Mutational analysis of an antibody Fv modelled against eukaryotic translation initiation factor 1b

The target was eukaryotic translation initiation factor 1b, a small protein of the eIF1 family, which assists start codon selection. The site lay mainly on loops rich in acidic residues, with adjoining helices supplying a lysine and aliphatic side chains. All structures and binding effects described here were computed, not measured, and may be mistaken.

Target sequence: MSTIQNLQSFDPFADATKGDDLLPAGTEDYIHIRIQQRNGRKTLTTVQGIADDYDKKKLVKAFKKKFACNGTVIEHPEYGEVIQLQGDQRKNICQFLLEVGIVKEEQLKVHGF

Starting Fv: VH: QVQLTESGPGLVAPSQSLSITCTVSGFPFDLVSMHWVRQPPGKGLEWLVVINSDGTAAYNSALKSRLSISKDNSKSQVFLKMNSLQTDDTAMYYCARGSRMRYWGQGTTLTVSS VL: DIELTQSPATLSVTPGDSVSLSCRASQSVGDKLHWYQQKSHESPRLLIKYAKQLVSGIPSRFSGSGSGTDFTLSINSVETEDFGMYFCQQSESSTRTFGGGTKLEIK

The two are predicted to dock like this:
Amino acid sequence: MSTIQNLQSFDPFADATKGDDLLPAGTEDYIHIRIQQRNGRKTLTTVQGIADDYDKKKLVKAFKKKFACNGTVIEHPEYGEVIQLQGDQRKNICQFLLEVGIVKEEQLKVHGF
Amino acid sequence: QVQLTESGPGLVAPSQSLSITCTVSGFPFDLVSMHWVRQPPGKGLEWLVVINSDGTAAYNSALKSRLSISKDNSKSQVFLKMNSLQTDDTAMYYCARGSRMRYWGQGTTLTVSS
Amino acid sequence: DIELTQSPATLSVTPGDSVSLSCRASQSVGDKLHWYQQKSHESPRLLIKYAKQLVSGIPSRFSGSGSGTDFTLSINSVETEDFGMYFCQQSESSTRTFGGGTKLEIK
């Protein structure tokens, strides 16, 4: 059984290709947090840019438990491993990542509304 | 900021055991793998061991019978033990973070001498 | 274990020269080959990951190429700060290995 059936026709990174993420050259890497809303009304939150030496599967387990949501790690052709959570988890993710020390506040880019 | 600091005994007699500690800060320690790498004076790098985020480990095949690795997530520390030390175990010992070893400590020197 | 053979052992150059350092694996490591620099009295520094990916903060004069068993680190227009040791390292196996190193020294 799958809780993510409509996601395969769906590009959660469409906003990233529009230039909203214009960054000065030489800045620190950002962590991008986005929401997407699909037909059928389920909101998804994606987290892109967490350093590749973190265990993202273990991190998703922590998110699922603390936020009481479904979640997974997906492979994106351009962005690599991306965390995908069910629901609008933008505030929860930001608070968690800051609290555990994965990011500083200036590295966070929260998209959508 | 990521910081890694090795500490150890400095000088140890042959046949004794090494115990060295890597203390880390600036990241969630339980989400990453940690490595030990050594370098004898004037020589190249020798990978020793990794401990993964889930606690599983892999060891240098030639040294496996003498090595053990463990960690304490609550103290953000990684421990290396090596038994039956010989003079050719004299080296700089480094800890490093991540599967591509992007972050390294400054190293701690071990001299094995009578 | 997967052996990595680096050549040459020593490479003497004048600043401004362009150089290539070789790393050969005893069996295929795919793209899981990484390059490190180590200057005198310093810890190793990761330069290139996954054969070709330049690490953030590393000057663009460094580049990597190759796959499988044959890999090259290239430095376009060597600068005085580039002299030191260069090591390749594979992560295809759970038991990692380093190459023996190439010393880049001033002619």

Numbering runs sequentially along each chain. Binder residues are labelled VH or VL, and those without a chain label belong to the target. In the starting model, VH Pro28, VH Leu31 and VH Val32 of CDR-H1 gathered around Tyr54, while VH Ser53 hydrogen-bonded to Asp55. Salt bridges joined VH Asp30 to Lys58, VH Arg97 to Asp53, and both VH Arg100 and the framework residue VL Lys49 to Asp52. Each design was built on, and compared with, the best one so far, termed the template.

The first design, VH A57T/R100A, was a better predicted binder than the starting Fv and became the template. VH position 57, in CDR-H2, had no persistent contact as either residue. In CDR-H3, VH Arg100 had formed a salt bridge and a backbone hydrogen bond with Asp52, and alanine made neither. These bonds were evidently dispensable, but the contacts did not explain the gain, and neither mutation could be credited alone.

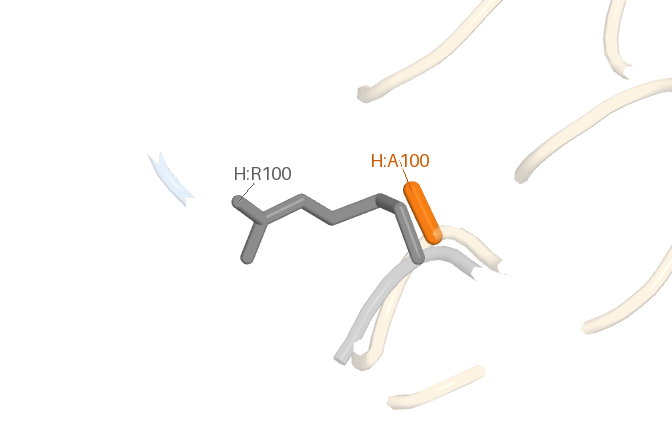
VH R100A, with the earlier binder superposed on the new pose, the old side chain gray and the new one orange; target residues, blue in these close-ups, are too distant to appear. Each close-up shows one of several predicted models, with close polar atoms joined by dashes; the discussion ignores those that don't recur across predictions.

VH G55D/VL K52T was superior by the score, and both mutations were carried forward. These CDR-H2 and CDR-L2 positions made no lasting contact with the target before or after. The pair made the binder more negative, which was no obvious advantage near acidic loops, so the benefit had no direct explanation at the interface.

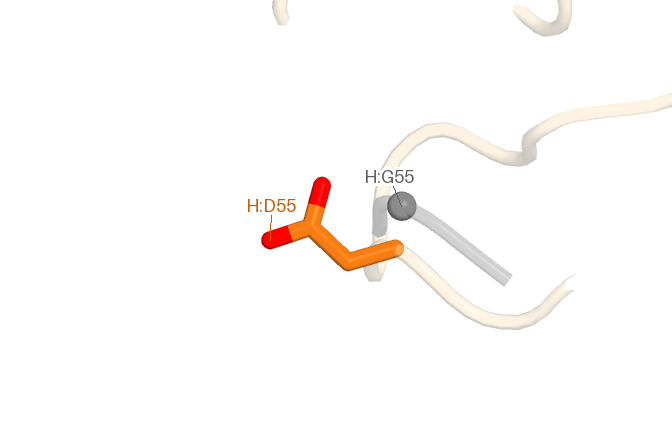
VH G55D, with no target residue near enough to be drawn.

The calculation strongly disfavored VH D30G/R97V, which could not be placed reliably on the target. In the template, VH Asp30 had held Lys58 through a salt bridge and a backbone hydrogen bond, and VH Arg97 had paired with Asp53. Neither glycine nor valine carries a charge, so two complementary pairs were removed at once, and their separate costs were unresolved.

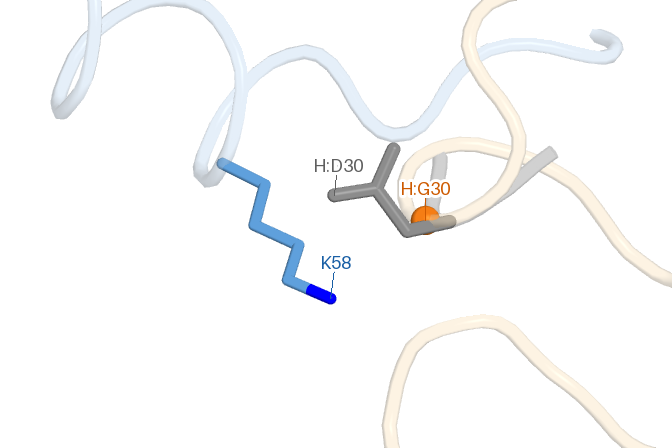
VH D30G beside target Lys58.

VH G98L/VL L54K was a much poorer predicted binder. VH Gly98 had only grazed Asp53, whereas leucine packed against Asp53 and Tyr54. In CDR-L2, a faint contact between VL Leu54 and Glu28 gave way to lysine resting on Gly26. The binder shifted, gaining a hydrogen bond from VL Tyr50 to Asp52 but losing the salt bridge from VL Lys49 to the same residue. The added packing may have displaced the Fv from a better fit.

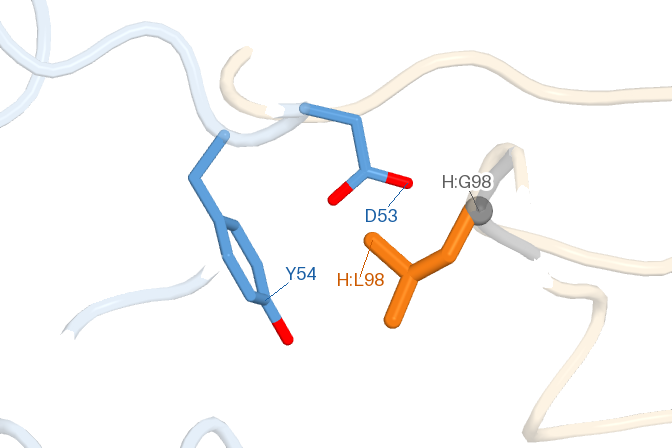
VH G98L with target Asp53 and Tyr54, the earlier binder superposed on the new pose.

Within CDR-H1, VH P28A/S33F was expected to hurt binding greatly, and no dependable complex emerged. VH Pro28 had lain against Tyr54 and Ile102, while VH Ser33 had just reached Asp53. Alanine offers less nonpolar surface and less backbone restraint than proline, and phenylalanine may have crowded the acidic loop. Either change could have been responsible.

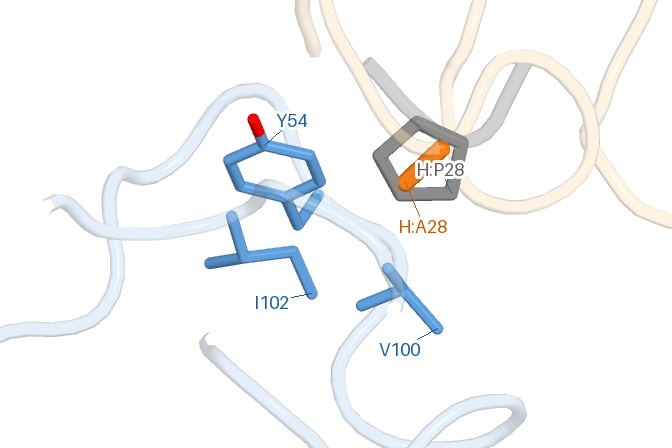
VH P28A with target Tyr54, Val100 and Ile102.

VH F27W/P28L proved far inferior by the score and likewise left the binding mode uncertain. VH Phe27 had lightly touched Tyr54 and Val100, next to the patch occupied by VH Pro28. Both replacements were hydrophobic but larger, suggesting that this surface could not accommodate so much added bulk.

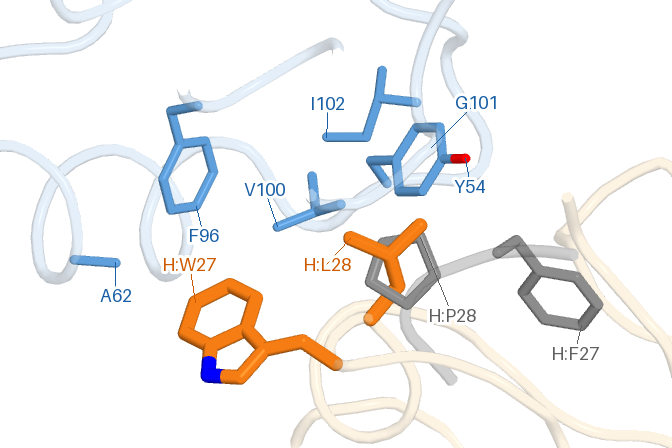
VH F27W/P28L with nearby target residues, including Tyr54, Phe96, Val100 and Ile102.

Taken alone, VH P28L was a poorer predicted binder, though by a smaller margin. Leucine retained the contacts of proline with Tyr54 and Ile102, reached Val100, and added a backbone hydrogen bond to Tyr54. However, the salt bridge between VH Asp30 and Lys58 disappeared. The rigid proline ring may have mattered more for shaping CDR-H1 than for the surface it covered.

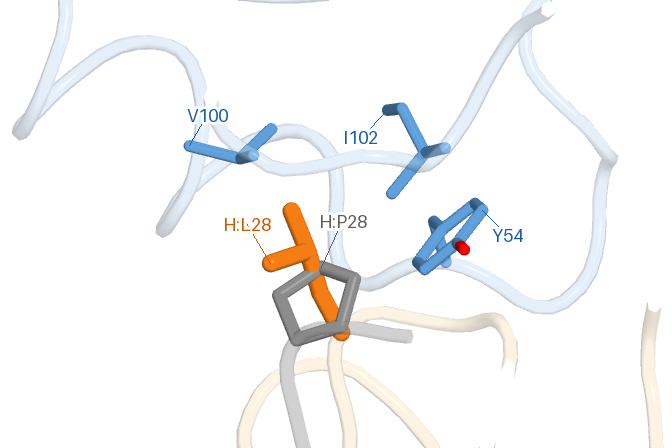
VH P28L with target Tyr54, Val100 and Ile102.

VL Q53T left the score essentially unchanged, and the template was kept. Neither glutamine nor threonine engaged the target steadily from this CDR-L2 position, consistent with a neutral exchange of polar residues at the periphery.

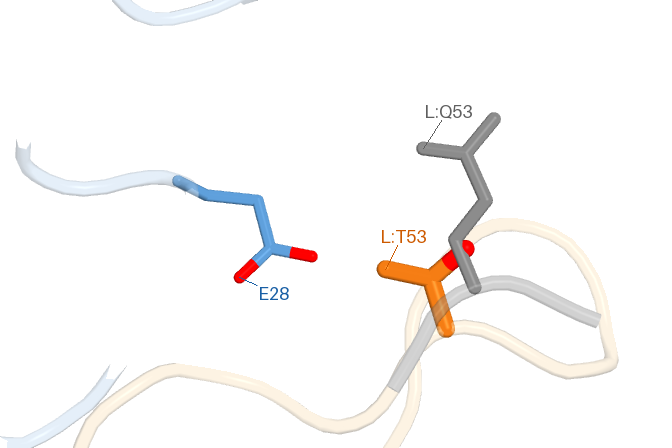
VL Q53T near target Glu28.

The calculation was similarly indifferent to VH D30V/S33G, which was not adopted. Valine lost the salt bridge to Lys58 but preserved the backbone hydrogen bond, and glycine gave up the marginal contact of VH Ser33 with Asp53. Unless the two mutations offset each other, the charge at VH position 30 was not essential. This suggested that the lost bridge did not by itself account for the cost of VH P28L.

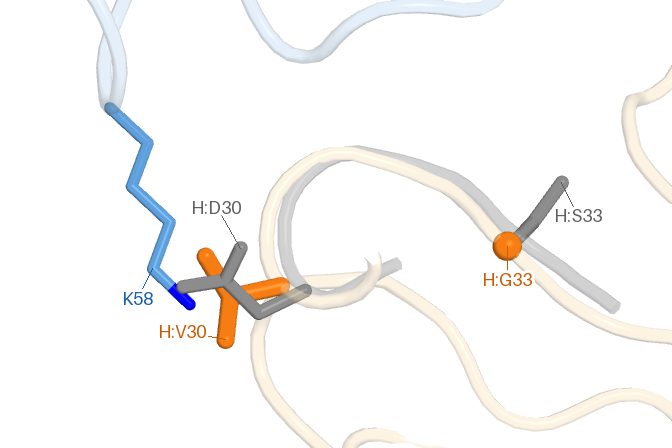
VH D30V/S33G with target Lys58.

VH L31Q/VL L54M was heavily disfavored, with no trustworthy placement on the target. VH Leu31 had packed against Tyr54 and Lys58 while its backbone bonded to that of Asp55, whereas VL Leu54 had merely brushed Glu28. A polar amide would be ill suited to an aromatic ring and the aliphatic stem of a lysine. That made the VH mutation the likelier cause, although it was not tested separately.

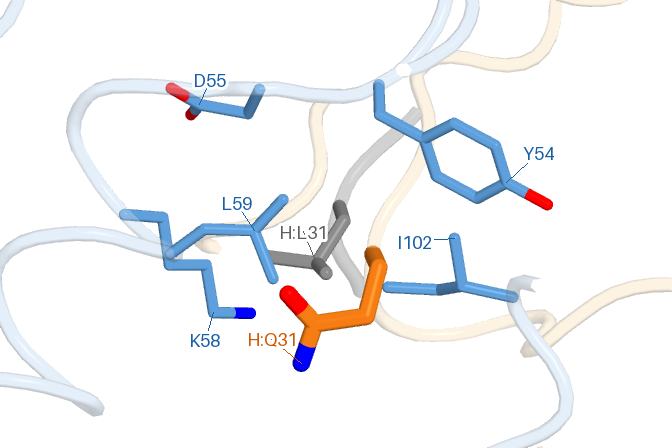
VH L31Q with target Tyr54, Asp55, Lys58, Leu59 and Ile102.

In CDR-L2, VL S56T was expected neither to help nor to hurt appreciably, and the template stood. Serine had hydrogen-bonded to Asp29, while threonine only skimmed Thr27, Glu28 and Asp29. Elsewhere, VH Arg97 gained packing against Tyr54. The hydrogen bond at the edge of the site thus appeared to be of little value, or easily compensated.

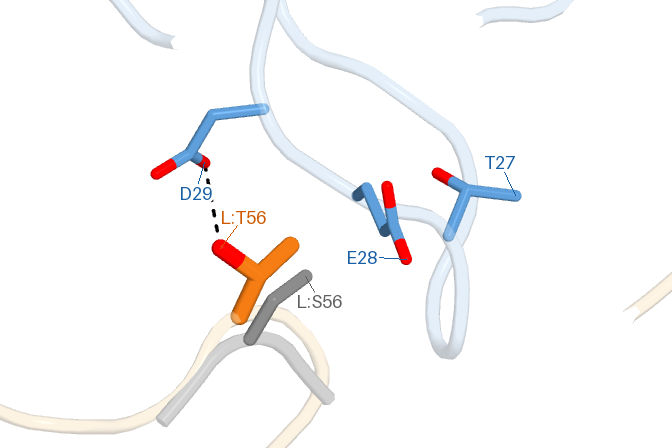
VL S56T with target Thr27, Glu28 and Asp29.

VH P28F/G98S was markedly inferior by the score. Phenylalanine contacted Val100 and Ile102 and made a backbone hydrogen bond to Tyr54, but lacked the packing of proline on that tyrosine. Serine, in place of the weakly contacting VH Gly98, packed and hydrogen-bonded with Asp53, which VH Val32 now also touched. As with VH P28L, new contacts did not bring a better prediction, perhaps because proline and glycine supported loop shapes that other residues could not.

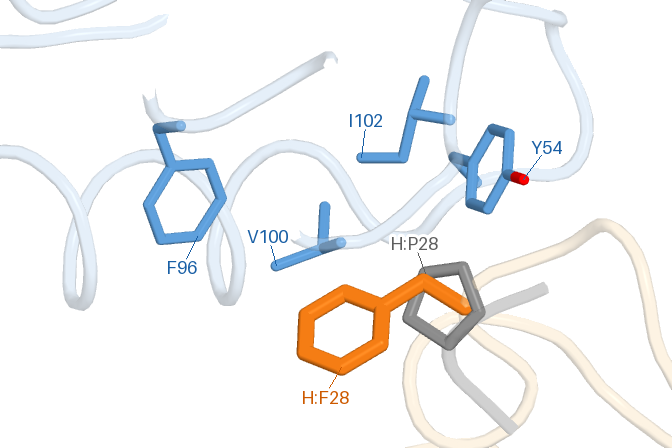
VH P28F with target Tyr54, Phe96, Val100 and Ile102.

The single mutation VH F29L was favored by the calculation and entered the template. Neither side chain made a sustained contact with the target, but the nearby VH Phe27 now packed against Tyr54. This CDR-H1 position usually points into the antibody domain, so a smaller hydrophobic residue may have let the loop settle more closely on the tyrosine.

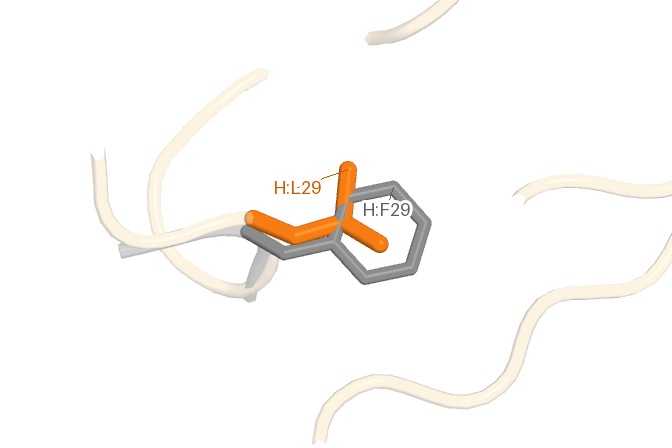
VH F29L, with no target residue within drawing range.

VH L31N/Y103L gave a far poorer predicted binder whose position on the target was undetermined. In the current template, VH Leu31 packed against Tyr54, Lys58 and Leu59 and bonded to the Asp55 backbone, while VH Tyr103 of CDR-H3 hydrogen-bonded to Glu28. Asparagine, like glutamine before it, brought a polar group to a largely nonpolar contact, and leucine lacked the tyrosine hydroxyl. The loss could not be divided between them.

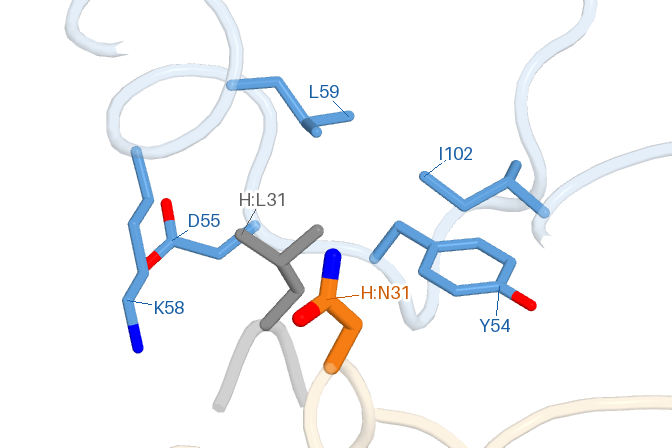
VH L31N with target Tyr54, Asp55, Lys58, Leu59 and Ile102.

VH R97K was expected to hurt binding severely. Lysine maintained the salt bridge to Asp53 and added both packing and a hydrogen bond with Tyr54. At the same time, VH Pro28 and VH Leu31 lost their packing on Tyr54, and VH Asp30 lost its bridge to Lys58. Positive charge alone was therefore insufficient. The longer, planar-tipped arginine seemed able to engage Asp53 while leaving the tyrosine to CDR-H1.

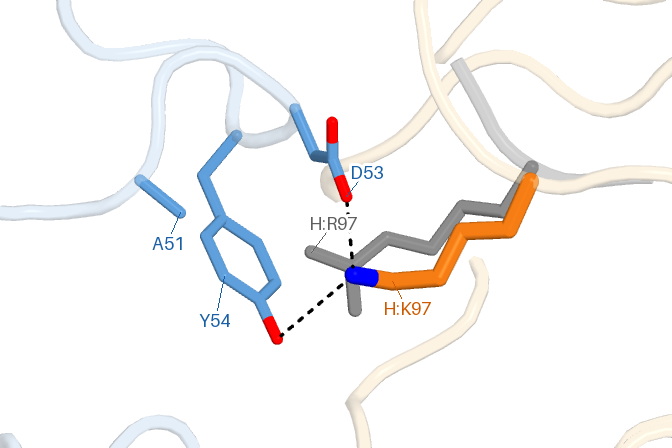
VH R97K with target Ala51, Asp53 and Tyr54.

With VH Y103P/VL Y50F, the design was much inferior by the score. Proline abandoned the hydrogen bond from VH Tyr103 to Glu28 and may also have distorted the base of CDR-H3. In CDR-L2, phenylalanine packed against Asp52, which VL Tyr50 had scarcely reached, and VH Arg97 gained packing on Asp53. Such contacts with carboxylate residues may have been poor compensation, but neither mutation was isolated.

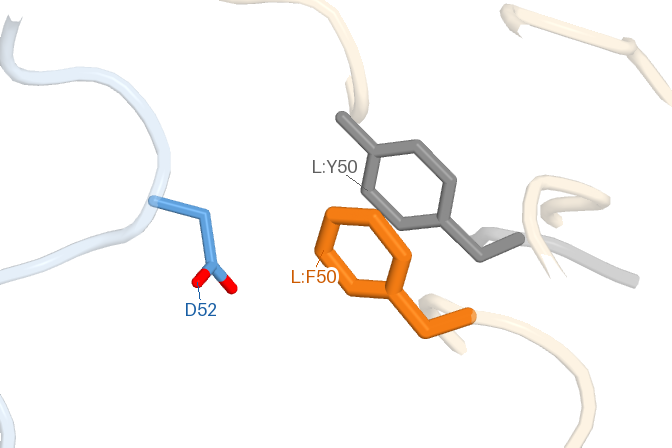
VL Y50F beside target Asp52.

VH R97G/VL Y50H was sharply disfavored and yielded no convincing bound arrangement. Glycine eliminated the side chain that had bridged to Asp53, while histidine replaced a tyrosine in only slight contact with Asp52. The single lysine mutation had already shown the sensitivity of VH position 97, making loss of the arginine the more plausible cause.

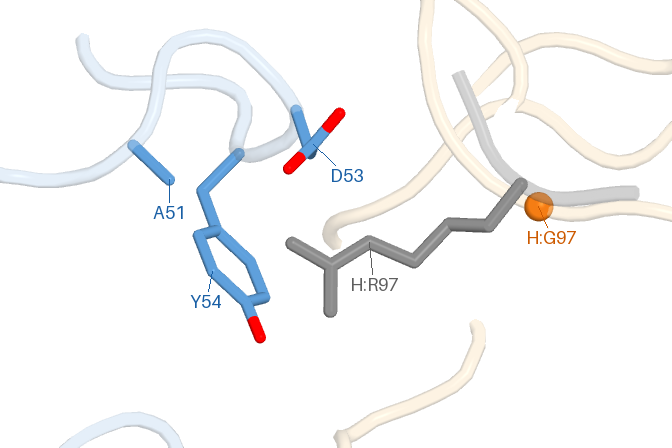
VH R97G with target Ala51, Asp53 and Tyr54.

VH P28L/S53D was a substantially poorer predicted binder, and its orientation could not be established. In CDR-H2, VH Ser53 had packed and hydrogen-bonded with Asp55, and made a backbone hydrogen bond to Lys58. Aspartate would set one carboxylate against another. Repulsion probably compounded the cost of replacing VH Pro28 on Tyr54 and Ile102, which had been seen on an earlier template.

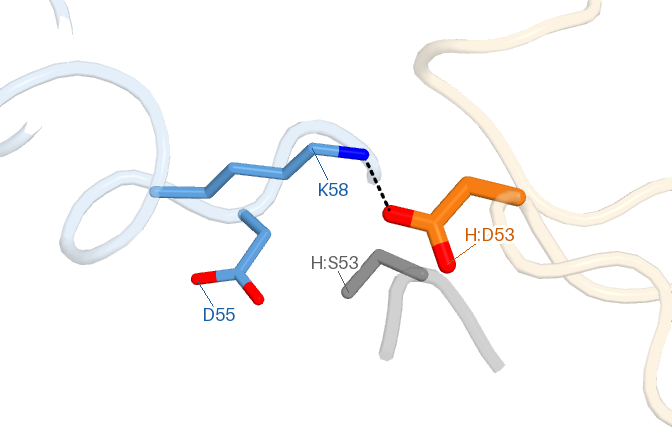
VH S53D with target Asp55 and Lys58.

The best design overall carried VH F29L/G55D/A57T/R100A and VL K52T. It was a far better predicted binder than the starting Fv, with a confidently modelled interface, although none of the five new side chains contacted the target steadily.

Final Fv: VH: QVQLTESGPGLVAPSQSLSITCTVSGFPLDLVSMHWVRQPPGKGLEWLVVINSDDTTAYNSALKSRLSISKDNSKSQVFLKMNSLQTDDTAMYYCARGSAMRYWGQGTTLTVSS VL: DIELTQSPATLSVTPGDSVSLSCRASQSVGDKLHWYQQKSHESPRLLIKYATQLVSGIPSRFSGSGSGTDFTLSINSVETEDFGMYFCQQSESSTRTFGGGTKLEIK

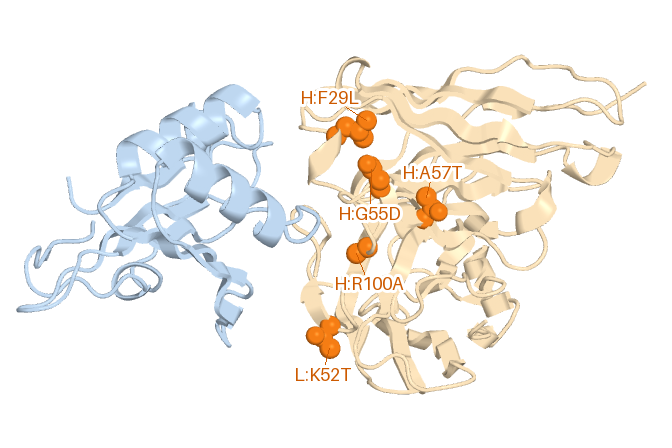
The final complex, with the target pale blue, the binder pale orange and side chains that differ from the start as orange spheres.

Taken together, the predictions favored a closely fitted nonpolar CDR-H1 around Tyr54. It comprised phenylalanine at VH 27, proline at VH 28 reaching Ile102, leucine at VH 31 extending to Lys58 and Leu59, and valine at VH 32, apparently supported by leucine at VH 29. Around this core, the preferred design placed arginine at VH 97 against Asp53, a small neutral hydroxyl at VH 53 against Asp55, tyrosine at VH 103 against Glu28, and lysine at VL 49 against Asp52. The charges at VH 30 and VH 100 and the hydrogen bond from VL 56 appeared expendable.

The calculations argued most directly against leucine at VH 28 and lysine at VH 97. On the weaker evidence of paired mutations, they also disfavored other replacements of that proline and arginine, polar residues at VH 31, an acid at VH 53, a side chain at VH 98 and loss of VH Tyr103. For this target, the predictions favored preserving the fit around Tyr54 and adjusting the positions behind it over adding further contacts.